# Nanobody variants against a tetratricopeptide repeat protein

The target was a tetratricopeptide repeat protein from Candidatus Microthrix sp.

Target sequence: TPDAVRAHSVSLNKIGDVYRAQGDWTQAEAAYQSSLNIRERLAEQLGTPEALRDHSISLNKLSELQDLVEPGS

Starting nanobody (numbered sequentially along the chain): QVQLVETGGGLVQAGGSLRLSCAASGNISDDYAMGWFRQAPGKQRELVAAILSGGYTKYADSVKGRFTISRDNTKGSVYLQMNSLKPEDTAVYYCAAVFTDEDAPPYEYWGRGTQVTVSS

The predicted pose of the binder on its target:
Amino acid sequence: TPDAVRAHSVSLNKIGDVYRAQGDWTQAEAAYQSSLNIRERLAEQLGTPEALRDHSISLNKLSELQDLVEPGS
Amino acid sequence: QVQLVETGGGLVQAGGSLRLSCAASGNISDDYAMGWFRQAPGKQRELVAAILSGGYTKYADSVKGRFTISRDNTKGSVYLQMNSLKPEDTAVYYCAAVFTDEDAPPYEYWGRGTQVTVSS
């Protein structure tokens, strides 16, 4: 269901947060990308403000992580 | 509180263009995902276009190539340029914003809507 799929994306973001706190940028990126892929599909399917919000949050997570990996590039 | 006000609606002939504007109270920067929704008589409200973090845009298939969403964070404004309008685009168009802080509730704010009527 969309609720279950969304819950999976939330768990992936939390996993990414844990890896980021541990300095494991590679695993953090993988988790965030997986969550982003789910949220992009949900936003396309549902077209709701909540799905758009989730999608936007995942985009931010990857952008912030990429700044940590390649600051100034 | 965020307040949203839409302008730019009206009557236009098929093939014509309109530009909708959504003025927001306060600073509507990257903290909000913003979008345009529409509701035609007898239909459910549907997403038309959205602008997300970093300027990432999304469009409904029915409007791709004809509509363009943009945001001016300096003015706190979101715009929808609507070209090659069709009678099927007739609807009330709503501006919406949703707070994107993951540690906060997903507060949603909606404008009152502006009528767009496309005549043949």

All structures and mutation effects described here came from computational prediction, not from measurement.

## 1. F99S

F99, in the binder's CDR3, made a backbone hydrogen bond to target R53. With serine there, the modelled interface improved greatly, and this became the best design so far. The bond remained, and binder E102 gained hydrogen bonds to target N13 and R53, while binder T100 stopped packing against R53. Removing the bulky ring may have let the loop settle more favorably.

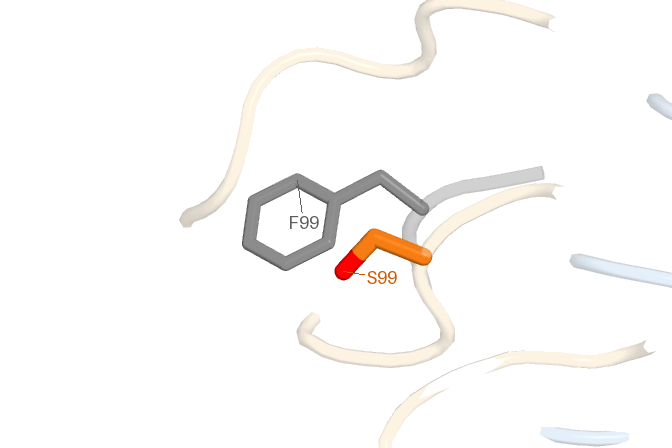
F99S, with no target residue near enough to draw; close-ups show old side chains gray, new ones orange and target residues blue. In every panel, a dashed line is a polar contact in that particular model; the text counts only contacts that most of the models share.

## 2. Y56V

Y56 in CDR2 hydrogen-bonded to target E40 and lay against H55 and L59. Valine was predicted to be harmless but no better, and was not kept. It touched only L59, suggesting that the tyrosine's other contacts were dispensable.

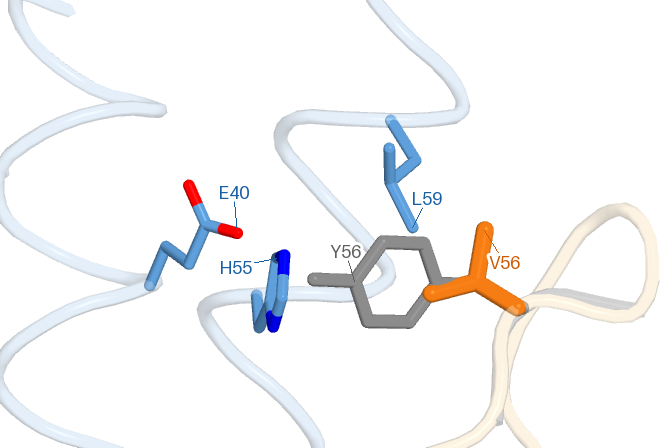
Y56V beside target E40, H55 and L59.

## 3. E108L

E108 in CDR3 rested against target P49. The leucine variant ranked worse and was dropped. Leucine still touched P49, but binder E102 lost its hydrogen bonds to target N13 and R53, hinting at an effect on the wider loop.

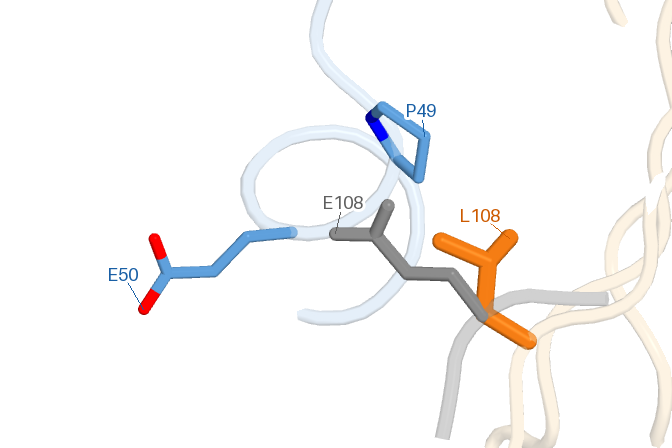
E108L beside target P49 and E50.

## 4. T100S and E108Y

In CDR3, T100 packed against target S56, and E108 against P49. Predicted affinity decreased sharply, and neither mutation was kept. S100 added a hydrogen bond to target S56 and Y108 reached E50, but binder V98 left P49 and E102 again lost its hydrogen bonds. The local gains apparently did not offset these losses.

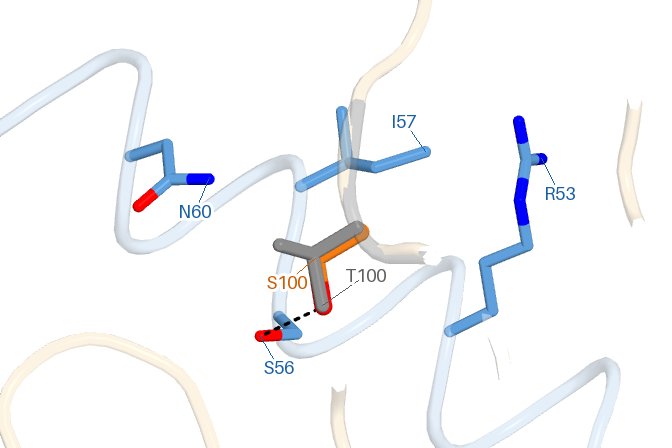
T100S among target R53, S56, I57 and N60.

## 5. L52S, S53Q, E102Y and A104W

In CDR2, L52 touched target L52, H55 and L59, while S53 hydrogen-bonded to S56 and N60. In CDR3, E102 formed a salt bridge with target K61 and contacted N13, R53 and I57, and A104 bonded to R53 through the backbone. This variant ranked far worse and was discarded. The model could not place it reliably, so no individual mutation could be blamed.

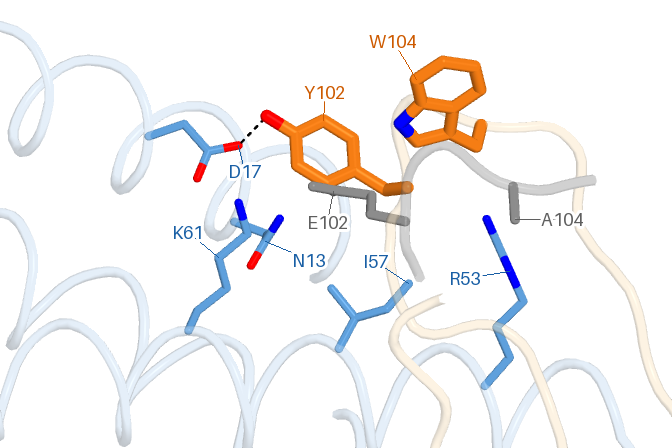
E102Y and A104W with target N13, D17, R53, I57 and K61.

## 6. G54L and K58M

In CDR2, G54 had no lasting target contact, while K58 touched target A43 and formed a salt bridge with E44. The pair outperformed the best design so far in silico and was carried forward. L54 reached target L59 and S63, and M58 lay against A43, E44 and L52. Binder L52 left target L59, and binder D61 no longer sat near the like-charged E44. Added nonpolar packing may have outweighed the lost salt bridge, though neither mutation was tried alone.

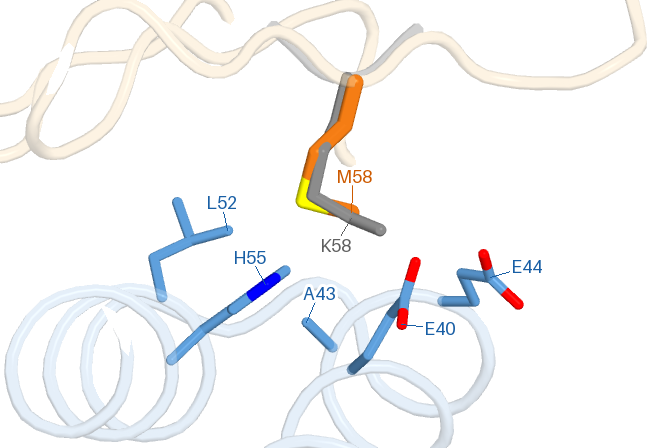
K58M among target E40, A43, E44, L52 and H55.

## 7. A33S and A104I

A33 in CDR1 only grazed target L52 and S56, and A104 made its backbone bond to R53. The modelled interface deteriorated markedly, and both mutations were dropped. S33 hydrogen-bonded to target S56 and I104 kept the R53 bond, but binder S53 rearranged its bonding to S56 and E102 lost target N13. Either larger side chain might have disturbed the fit.

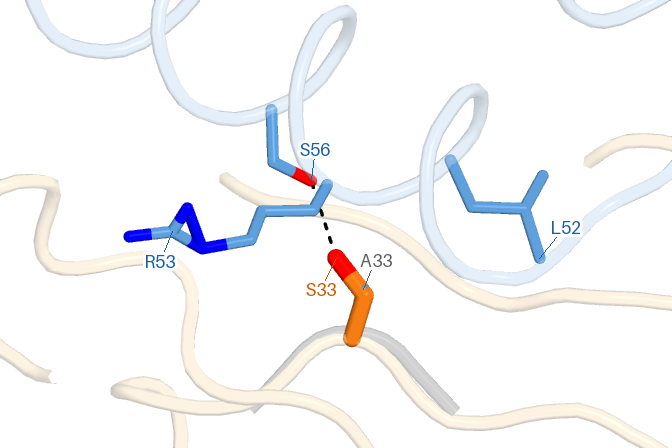
A33S near target L52, R53 and S56.

## 8. E108I

Isoleucine replaced binder E108, which lay against target P49. This was predicted to be harmful and was not retained. I108 touched both P49 and E50, and binder L52 regained target L59, yet E102 lost its hydrogen bonds, as it had with leucine at 108. Extra nonpolar contact here seemed to bring no benefit.

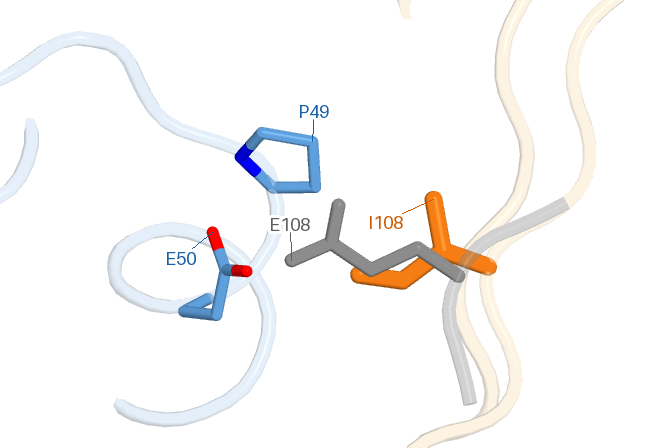
E108I beside target P49 and E50.

## 9. D101Q and E108I

Binder D101 made a backbone hydrogen bond to target R53, and E108 touched P49. The variant underperformed in silico and was set aside. Q101 kept the bond and I108 touched target P49 and E50. Binder E102 held its contacts this time, so their loss could not explain every setback involving position 108.

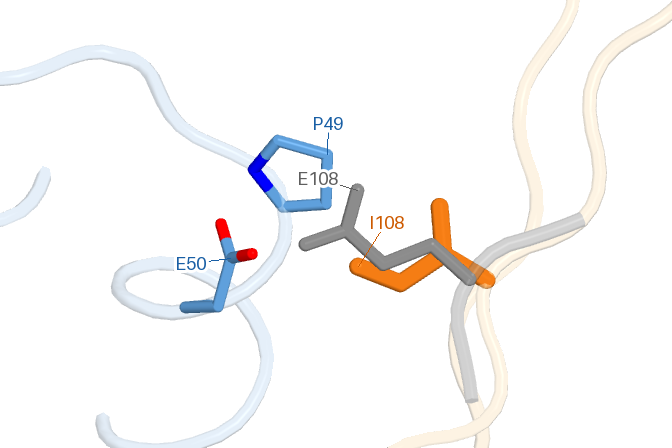
E108I, from the double mutant, with target P49 and E50.

## 10. L54G, D103N, A104G and E108Y

Binder L54 touched target L59 and S63, D103 had no persistent contact, A104 bonded to R53, and E108 touched P49. Predicted affinity decreased, and the set was dropped. G104 and Y108 preserved those contacts, while G54 and N103 made none. Binder S53 and E102 lost backbone bonds to the target, and V98 left P49. The glycines may have loosened the loops, but their effect was not isolated.

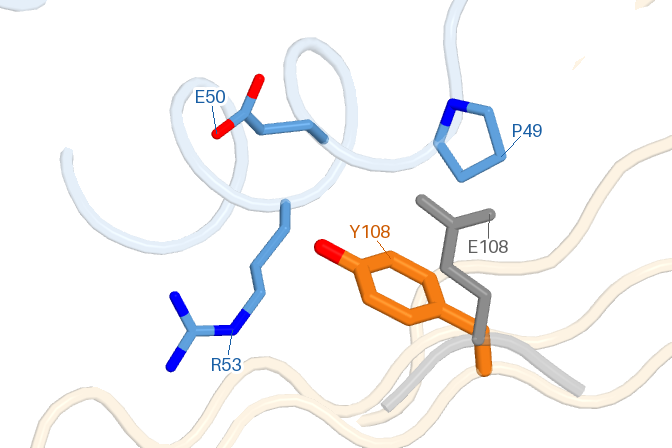
E108Y near target P49, E50 and R53.

## 11. D101Y

Binder D101 contacted target R53 through a backbone hydrogen bond. Tyrosine ranked worse and was not adopted. That bond survived and binder S53 gained one to target S56, so the contacts did not explain the decline.

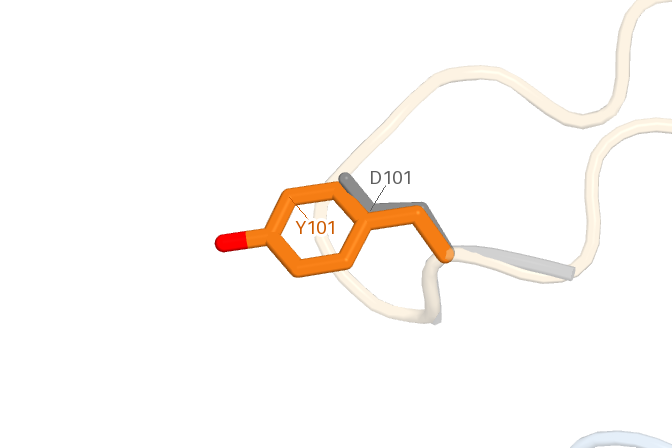
D101Y, with no target residue close enough to show.

## 12. G55D

G55 in CDR2 made no consistent target contact. Aspartate left predicted affinity essentially unchanged and was not kept. D55 also stayed clear of the target, while binder L54 lost its packing against target L59 and S63, suggesting that this packing contributed little.

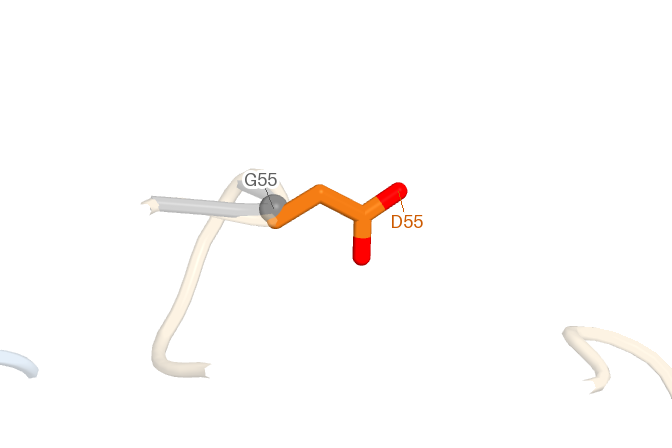
G55D, with no target residue within drawing range.

## 13. L54I, Y56L, D101E and E102R

Binder L54 and Y56 both touched target L59, with Y56 also reaching E40 and H55. D101 and E102 bonded to target R53, and E102 paired with K61. The combination was predicted to be very harmful and was discarded. No dependable binding geometry emerged. Arginine at 102 might have been repelled by target K61, but the other mutations could also have contributed.

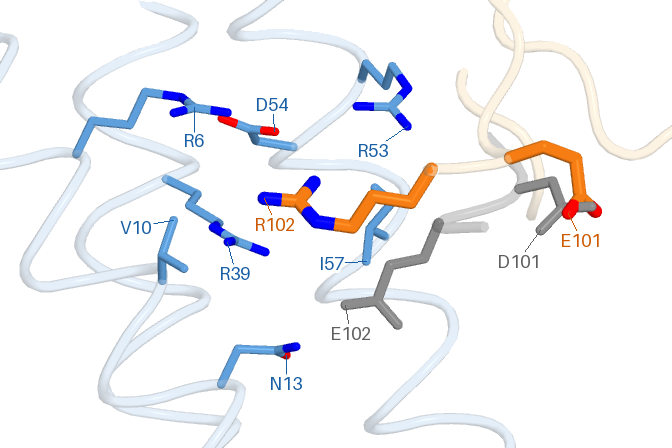
E102R and D101E with target R6, V10, N13, R39, R53, D54 and I57.

## 14. E102G

Binder E102 paired with target K61, hydrogen-bonded to N13 and R53, and packed against I57, despite lying near the like-charged D17. With glycine, predicted affinity decreased steeply, so glutamate stayed. G102 merely brushed R53 and I57. This single mutation pointed to the long acidic side chain as an anchor, worth any repulsion from D17.

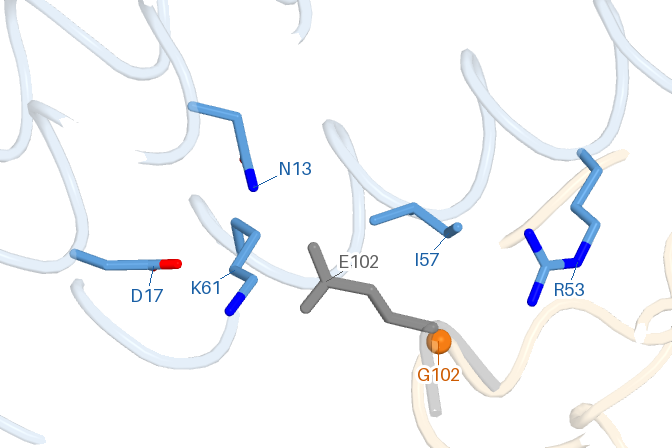
E102G facing target N13, D17, R53, I57 and K61.

## 15. P105D and E108I

P105 in CDR3 had no stable target contact, and E108 touched target P49. The variant underperformed by a wide margin in silico and was dropped. D105 made no contact and I108 stayed on P49. Binder F37 and Y107 gained packing against target L52 and R53, respectively, but E102 lost both N13 and the K61 salt bridge, probably the costlier change.

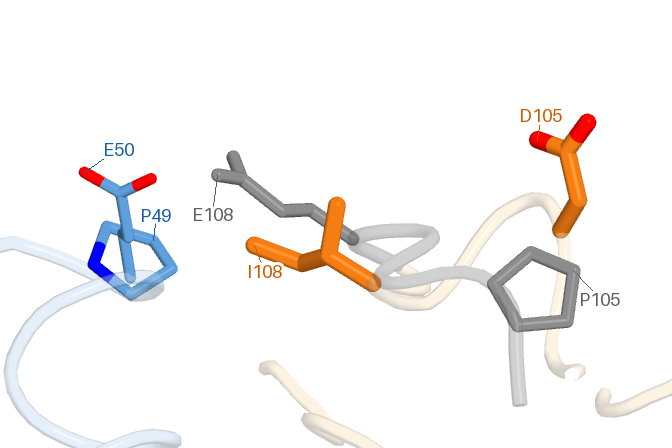
E108I and P105D with target P49 and E50.

## 16. L52V, S99D, E102Q and E108V

Binder L52 touched target L52 and H55, S99 bonded to R53, E102 paired with K61, and E108 touched P49. The modelled interface deteriorated substantially, and nothing was retained. D99 and V108 kept the old contacts, but V52 lost target H55 and binder L47 lost target L52. Q102 preserved the hydrogen bonds without the salt bridge, consistent with charge mattering there, though the other mutations clouded that reading.

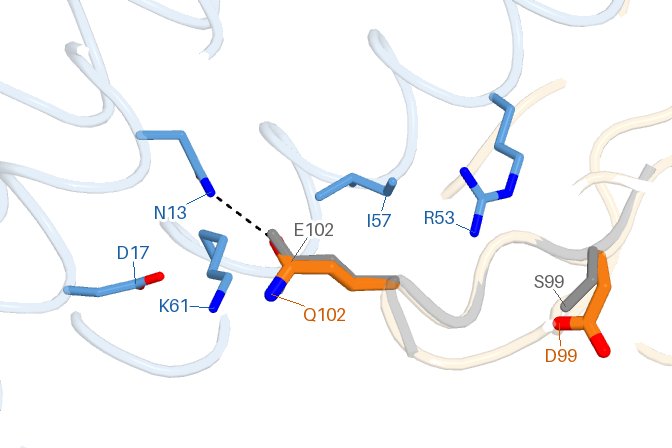
E102Q and S99D with target N13, D17, R53, I57 and K61.

## 17. M34V, G55D, D101Q and P105D

Binder M34 (CDR1), G55 and P105 had no regular target contacts, while D101 made its backbone bond to target R53. Together the mutations were predicted to be helpful, giving a new best design so far. Q101 kept the bond, the others still made no contact, and binder L54 left target L59 and S63. The contacts did not account for the gain, and an indirect effect on loop shape was only a possibility.

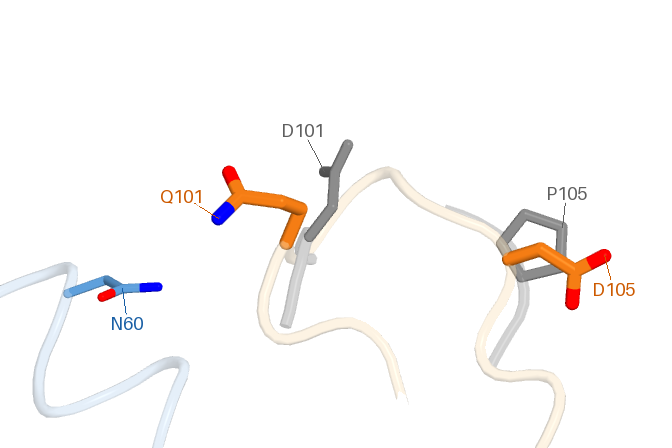
D101Q and P105D with target N60.

## 18. L52P

Binder L52 packed against target L52 and H55. Proline ranked far worse and was not kept. It also reached target S56 and L59 and made a backbone bond to S56, but binder S53 lost its hydrogen bonds to S56 and L47 left target L52. The rigid ring probably distorted CDR2.

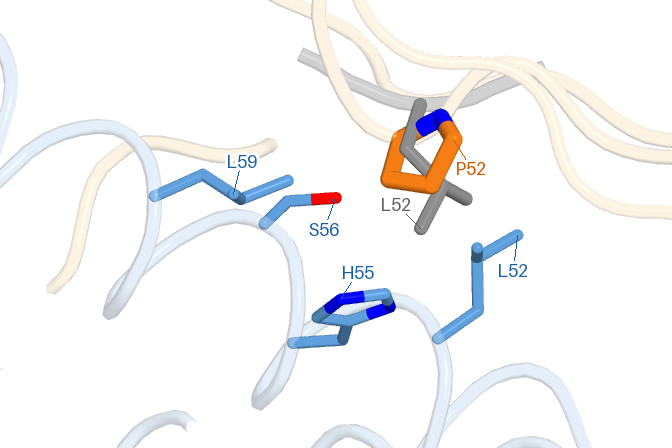
L52P among target L52, H55, S56 and L59.

## Final design

Variant 17 was the best overall, carrying M34V, G54L, G55D, K58M, F99S, D101Q and P105D. It ranked far better than the starting nanobody, with a confidently predicted interface.

Final sequence: QVQLVETGGGLVQAGGSLRLSCAASGNISDDYAVGWFRQAPGKQRELVAAILSLDYTMYADSVKGRFTISRDNTKGSVYLQMNSLKPEDTAVYYCAAVSTQEDADPYEYWGRGTQVTVSS

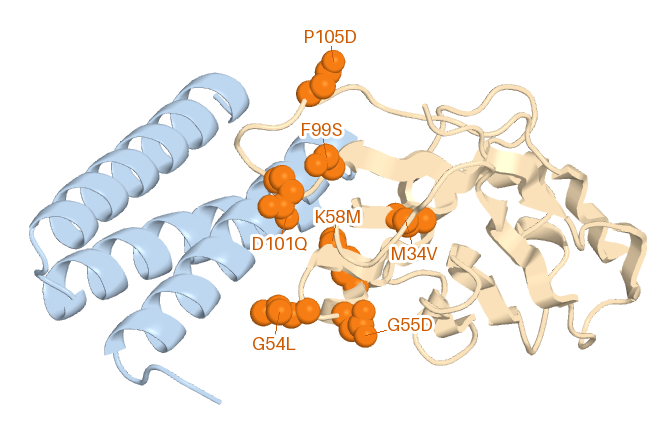
The final complex, with the target pale blue, the binder pale orange and side chains that differ from the start as orange spheres.

## What the predictions favored

The predictions favored a CDR3 that held target R53 through backbone hydrogen bonds at binder positions 99, 101, 102 and 104. Position 99 did better with a small serine than with phenylalanine, and position 102 with a glutamate reaching target K61 and N13.

In CDR2, the preferred arrangement had leucine at 52 against target L52 and H55, and serine at 53 bonding to S56 and N60. Methionine at 58, introduced alongside L54, joined binder L47 and A50 around target L52. Positions 55 and 56 tolerated the substitutions tried. Binder F37, V98, E108 and W110 covered target P49.

The predictions argued against replacing E102, putting proline at 52 or tyrosine at 101, and swapping E108 for a nonpolar or aromatic residue. New local contacts tended not to help when existing hydrogen bonds in either loop were lost.